# Side-chain swaps in a minibinder for an Escherichia coli EAL domain protein

The target is an EAL domain protein from Escherichia coli.

Target sequence: MDNDFVSADRLMRALSNGEFEPYLQPVVSASDLTVSGAELLVRWHMPAGEIIPPAYFINRVESAGLLLPLTEKILNRAVAGLSEVKAMLPRDFRLAVNVAPDTSECEFTQMCLALAWFWR

Starting binder sequence: MTIFEQAKELFKNLIENNFGVDIKIEDVELSDEPDGEEFDEETGETYDSYPGSIIYIDEDGEERTFYFTVNVKQ

Every structure and every effect on binding described here is a computed prediction, not a measurement.

## Arg64→Gln

Problem: What does Arg64→Gln, in the binder's fourth strand, do to binding?

Solution: The swap is predicted to strengthen binding. Arg64 sits near the target's Arg91, while neutral Gln only grazes it, so relief of charge repulsion is the likely benefit. The binder also shifts: its Phe66 reaches target Leu82, and its first helix gives up contacts with target Cys112, Leu115 and Trp119. This mutant becomes the parent sequence.

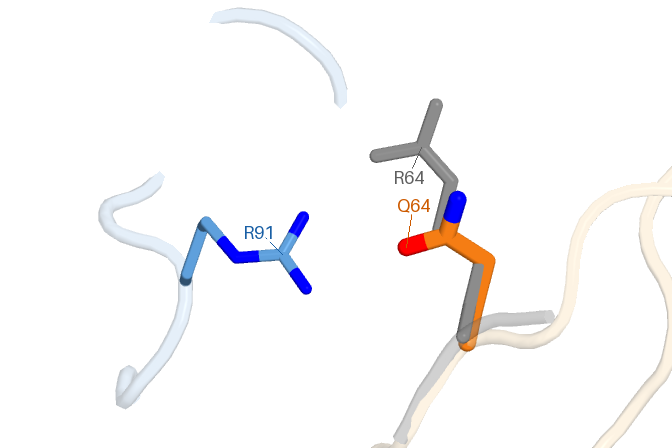
Arg64→Gln beside target Arg91, with the old side chain in gray, the new one in orange and target residues in blue. The close-ups each come from a single predicted structure, whose polar contacts are dashed; the text follows the consensus of the predictions, so the two can differ.

## Ile54→Val + Val70→Ile

Problem: How does the binder fare with Ile54→Val + Val70→Ile, in its third and fourth strands?

Solution: Predicted binding strengthens. Position 54 has no lasting target contact with either residue, while position 70 moves from target Val97 to Val99. Binder Phe19 loses a backbone hydrogen bond to target Lys86. The longer Ile70 may fit this hydrophobic strand better, but neither swap is tested alone. Both enter the parent sequence.

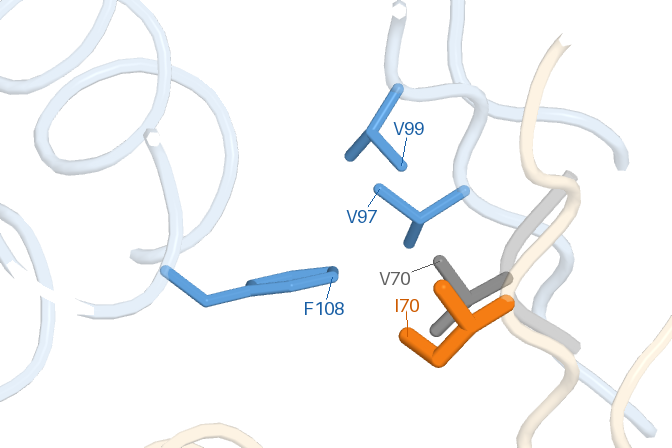
Val70→Ile with target Val97, Val99 and Phe108.

## Phe68→Trp

Problem: What follows from Phe68→Trp in the binder's fourth strand?

Solution: This mutant is predicted to weaken binding and is dropped. Trp keeps the backbone hydrogen bond to target Arg94 and adds contact with target Leu95, so the contacts do not explain the loss.

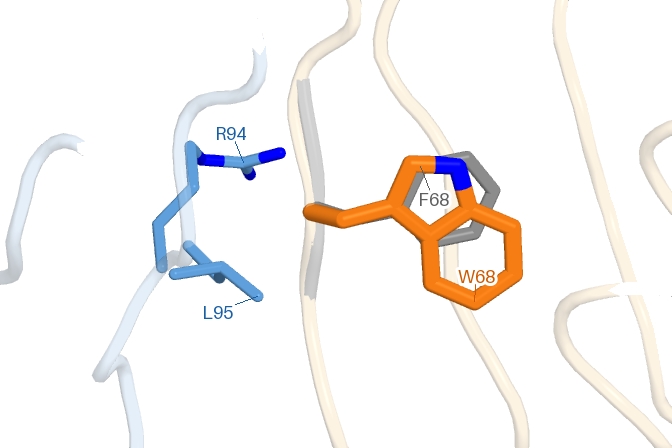
Phe68→Trp with target Arg94 and Leu95.

## Phe11→Val

Problem: How does Phe11→Val, in the binder's first helix, affect binding?

Solution: Predicted binding weakens sharply, and the parent sequence stays. Phe11 only brushes target Val97, yet with Val no reliable complex emerges. The ring may support the binder's own core, and Val is also a poorer helix former.

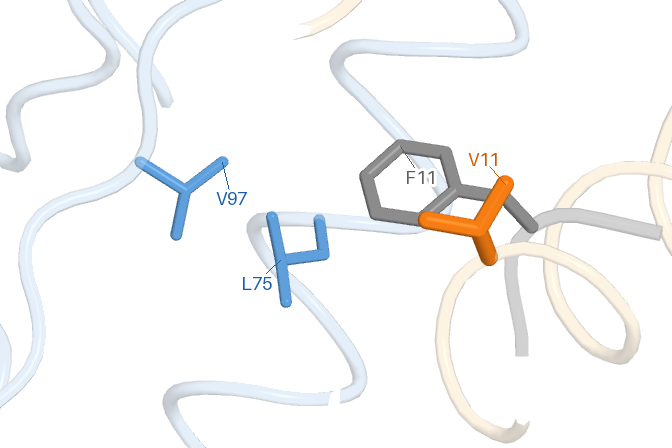
Phe11→Val with target Leu75 and Val97.

## Asn18→Asp

Problem: What happens with Asn18→Asp, further along the same binder helix?

Solution: The swap is predicted to weaken binding greatly and is not kept. Asn18 hydrogen-bonds to target Asn76, lies against Val79 and Ala80, and makes a backbone hydrogen bond with Ser83. The mutant has no dependable placement. Asp has a similar shape but carries a charge and lacks the amide's hydrogen-bond donor, which probably matters here.

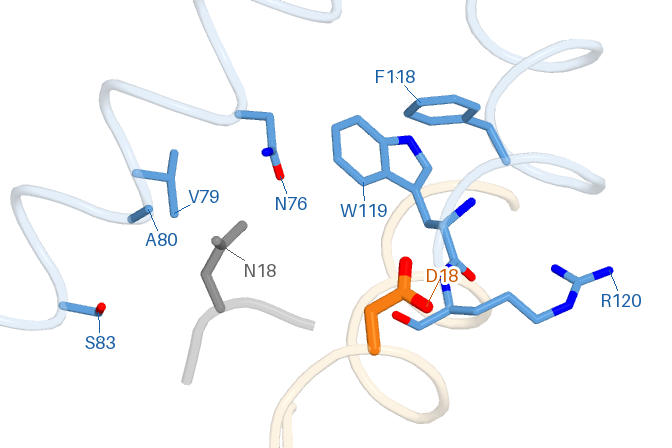
Asn18→Asp, laid onto the parent's pose, with target Asn76, Val79, Ala80 and Ser83.

## Leu14→Phe + Ile70→Leu

Problem: What is the effect of Leu14→Phe + Ile70→Leu, in the binder's first helix and fourth strand?

Solution: The pair is predicted to weaken binding severely, and both are discarded. In the parent sequence, Leu14 meets target Leu75 and Asn76, and Ile70 meets target Val99. The mutant finds no convincing way to dock. Phe may crowd the target helix, or Leu may suit a strand less well than Ile; the effects cannot be separated.

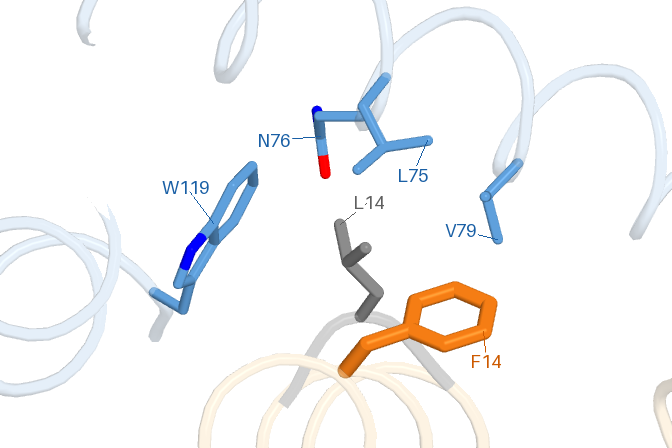
Leu14→Phe, laid onto the parent's pose, with target Leu75, Asn76 and Val79.

## Phe19→Glu + Ile70→Leu

Problem: How does the binder respond to Phe19→Glu + Ile70→Leu?

Solution: Much weaker binding is predicted, so neither swap is kept. Phe19, in the first helix, rests against target Ser83 and Lys86; Glu holds no contact despite the lysine's opposite charge. Position 70 moves from target Val99 to Phe108. The binder shifts, its Glu42 forming a salt bridge with target Arg43 while its Leu14 and Asn18 lose hold of target Asn76. Both mutants containing Leu70 fare badly, but each has a second swap that could be responsible.

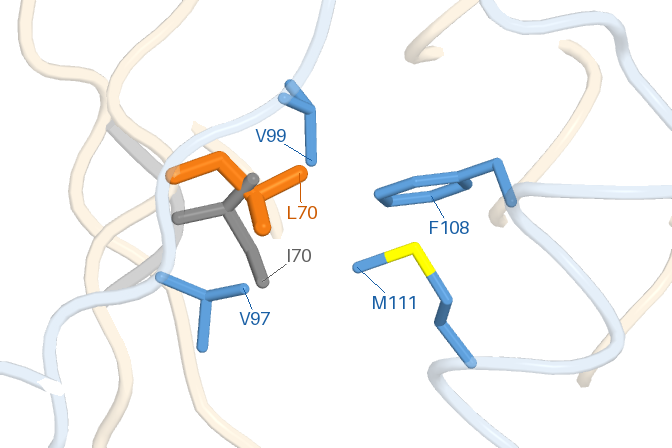
Ile70→Leu with target Val97, Val99, Phe108 and Met111.

## Phe66→Met

Problem: What does Phe66→Met do in the binder's fourth strand?

Solution: It is predicted to weaken binding substantially and is set aside. Phe66 touches both Leu82 in the target's helix and Leu95 in its strand, whereas Met touches Phe93 instead. A broad, rigid ring probably bridges the leucines better than a flexible chain. Binder Phe19 regains its backbone hydrogen bond to target Lys86, without making up the loss.

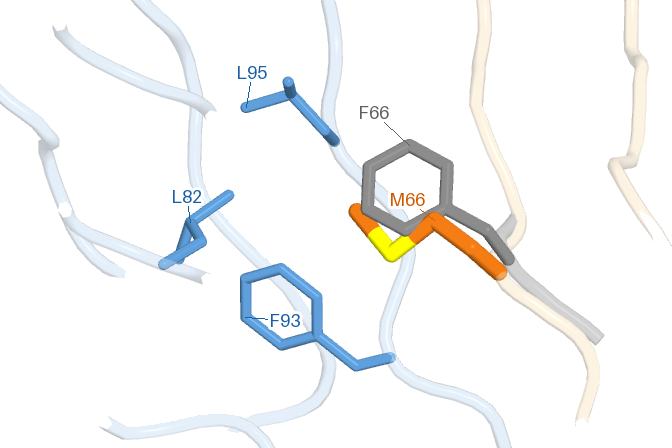
Phe66→Met with target Leu82, Phe93 and Leu95.

## Glu9→Tyr

Problem: How does Glu9→Tyr, in the binder's first helix, compare with the parent sequence?

Solution: Predicted binding is essentially unchanged, and Glu9 stays. Neither side chain keeps in contact with the target, which may explain the tolerance. The binder does shift, and its Asn18 loses the backbone hydrogen bond to target Ser83.

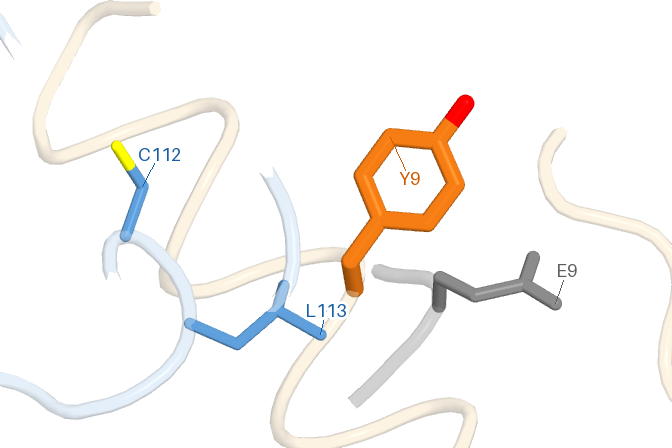
Glu9→Tyr with target Cys112 and Leu113.

## Ala7→Met + Thr69→Phe

Problem: What comes of Ala7→Met + Thr69→Phe, in the binder's first helix and fourth strand?

Solution: Together they are predicted to weaken binding drastically and are dropped. Ala7 contacts target Phe108. Thr69 lies against and hydrogen-bonds to target Arg94, and its backbone pairs with target Leu95 and Val97. The mutant yields no trustworthy complex. Both swaps add bulk, and Phe removes a hydroxyl, so either could be the cause.

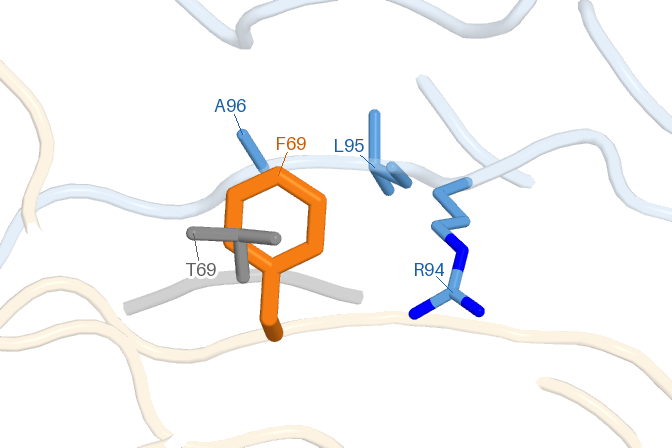
Thr69→Phe with target Arg94, Leu95 and Ala96.

## Asn18→Ser

Problem: What does the binder's Asn18→Ser swap do?

Solution: Predicted binding weakens markedly, so Asn18 remains. Ser keeps contact with target Val79 and the backbone bond to Ser83, but loses Ala80 and the hydrogen bond to Asn76. New contacts from binder Phe19 and Tyr67 do not compensate. Taken with the Asp mutant, this suggests that the site needs both the reach and the neutral amide of Asn.

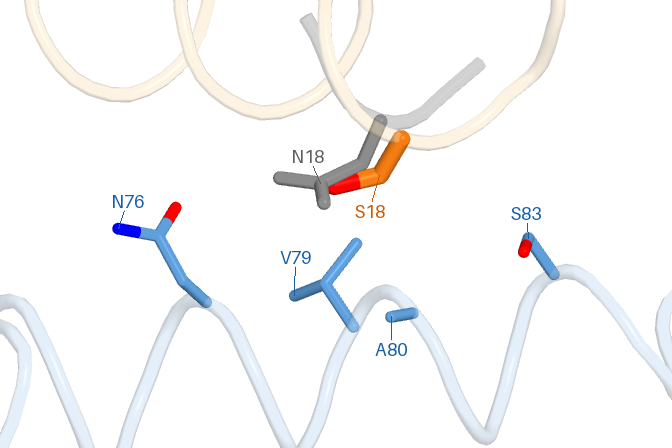
Asn18→Ser with target Asn76, Val79, Ala80 and Ser83.

## Ile3→Phe

Problem: How does Ile3→Phe, near the start of the binder's first helix, affect binding?

Solution: This swap is predicted to strengthen binding greatly. Ile3 touches target Cys106, whereas Phe settles among target Val99, Leu115, Ala116 and Trp117. Binder Phe4 also gains target Leu115, binder Phe11 gains target Val97, and binder Asp40 gains target Arg120. The ring appears to anchor a hydrophobic cluster with the target's C-terminal stretch. This mutant is the new parent sequence.

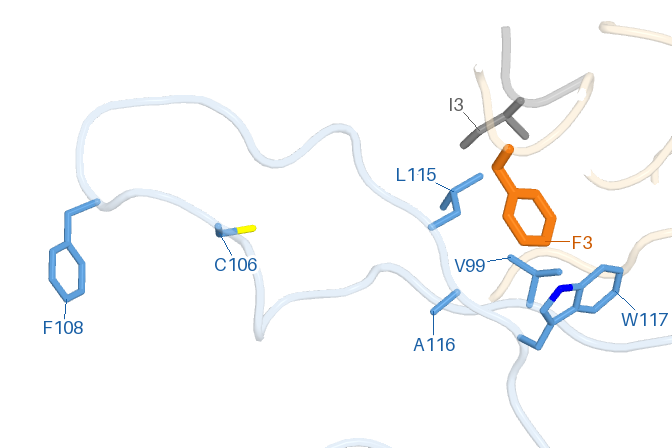
Ile3→Phe with target Val99, Cys106, Leu115, Ala116 and Trp117.

## Phe3→Trp

Problem: What happens with Phe3→Trp at the same binder position?

Solution: Weaker binding is predicted, and Phe3 stays. Trp holds none of the contacts Phe makes. Binder Phe4, Leu10 and Phe11 also lose target Leu115, Trp117 and Val97, respectively, although binder Val72 gains target Pro101. The double ring is probably too large for the cluster.

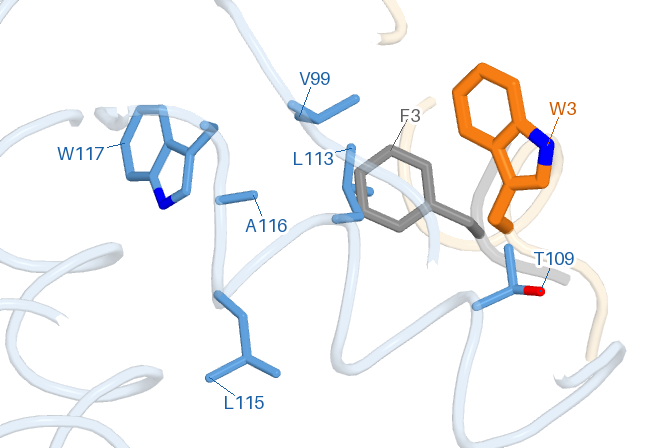
Phe3→Trp with target Val99, Leu115, Ala116 and Trp117.

## Phe3→Tyr

Problem: And how does the binder fare with Phe3→Tyr?

Solution: Tyr is also predicted to weaken binding and is not adopted. The binder shifts, and the ring leaves the cluster for target Gln110 and Cys112. Binder Phe4, Leu10 and Phe11 lose the same partners as with Trp. Burying a hydroxyl is probably costly here. Across Ile, Phe, Trp and Tyr, the site seems to prefer a single nonpolar ring.

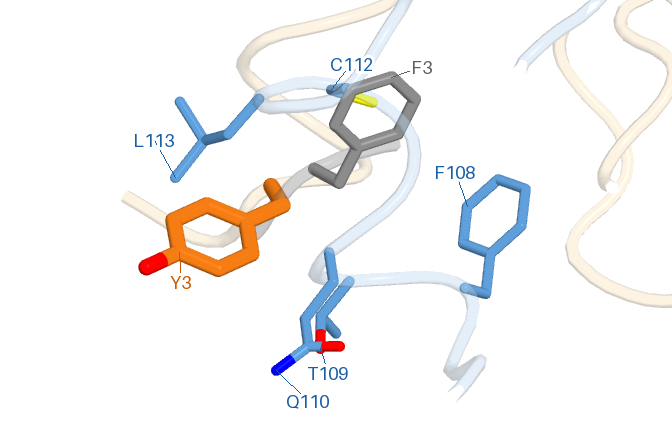
Phe3→Tyr, with the parent binder laid onto the new pose, near target Gln110 and Cys112.

## Leu14→Ile

Problem: What is the effect of Leu14→Ile in the binder's first helix?

Solution: Predicted binding holds about level, and Leu14 is retained. Both isomers contact target Leu75, Asn76 and Val79, so similar size and hydrophobicity seem sufficient. Binder Leu10 gains target Glu72 and binder Phe11 gains target Leu75, with no clear benefit.

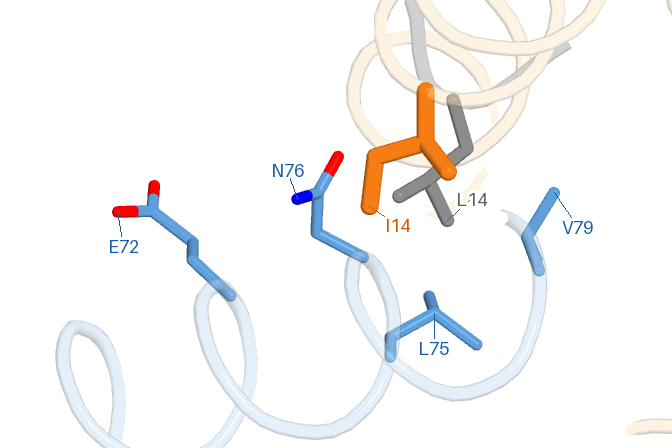
Leu14→Ile with target Glu72, Leu75, Asn76 and Val79.

## Ala7→Arg

Problem: What follows from Ala7→Arg in that binder helix?

Solution: A large weakening of binding is predicted, so the swap is dropped. Ala7 now sits against target Trp117, while Arg finds no stable partner. The binder shifts and its Phe3 loses target Leu115, Ala116 and Trp117, a loss that a salt bridge from binder Glu42 to target Arg43 does not offset. A long, charged chain probably cannot fit beside the cluster. The earlier Met7 mutant is consistent with a size limit, though it carries another swap.

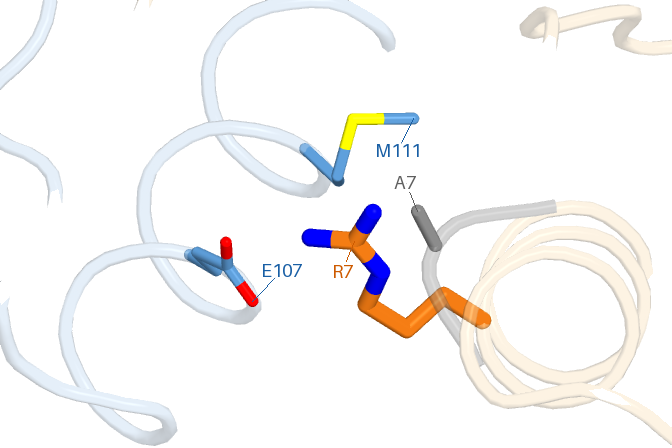
Ala7→Arg, with the parent binder laid onto the new pose, near target Glu107 and Met111.

## Tyr67→Phe

Problem: How does Tyr67→Phe, in the binder's fourth strand, affect binding?

Solution: The prediction shows no real change, and Tyr67 stays. Both rings lie against target Asp92 and Arg94, and the backbone still pairs with target Leu95. The hydroxyl appears dispensable.

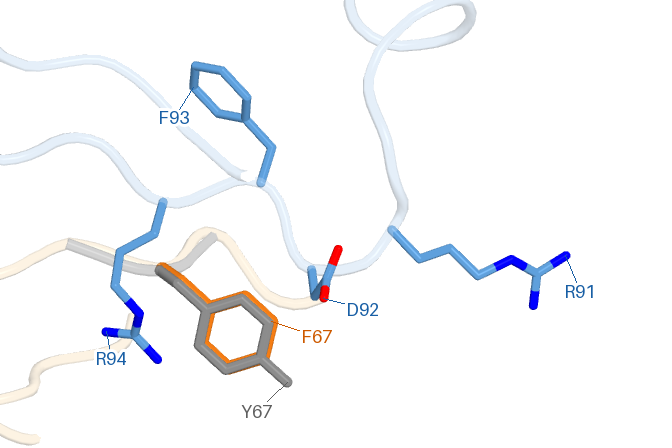
Tyr67→Phe with target Arg91, Asp92, Phe93 and Arg94.

## The best design

The best design carries Ile3→Phe + Ile54→Val + Arg64→Gln + Val70→Ile. Its interface is modelled with confidence, and it is predicted to bind far more strongly than the starting binder.

Final binder sequence: MTFFEQAKELFKNLIENNFGVDIKIEDVELSDEPDGEEFDEETGETYDSYPGSVIYIDEDGEEQTFYFTINVKQ

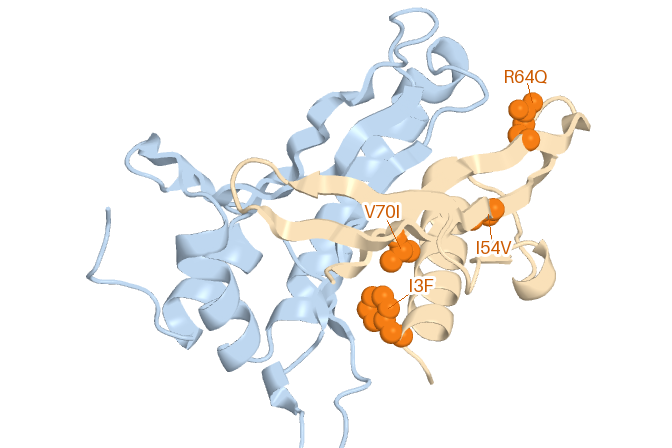
The final complex, with the target in pale blue, the binder in pale orange and side chains that differ from the start as orange spheres.

## What this target wants

The predictions favor a binder strand that pairs with the target's strand, through backbone bonds from binder Tyr67, Thr69, Asn71 and Lys73 to target Leu95, Val97 and Val99. Along it they favor Phe66 bridging target Leu82 and Leu95, an aromatic ring at 67, and Phe over Trp at 68. Thr69 and Ile70 are reasonable to keep, though neither is tested alone.

On the binder's helix, they favor Phe3 in the hydrophobic cluster around target Trp117, a small Ala7 beside it, and Phe over Val at 11. Facing the target's helix, Leu or Ile serves at 14, and Asn18 supplies an amide for target Asn76. Binder Phe19 covers target Val79, Ser83 and Lys86, and binder Asp40 and Glu59 form salt bridges with target Arg120 and Lys86.

The predictions disfavor positive charge at binder position 64 near target Arg91, a larger or more polar ring at 3, a long charged chain at 7, Asp or Ser at 18, and Met at 66.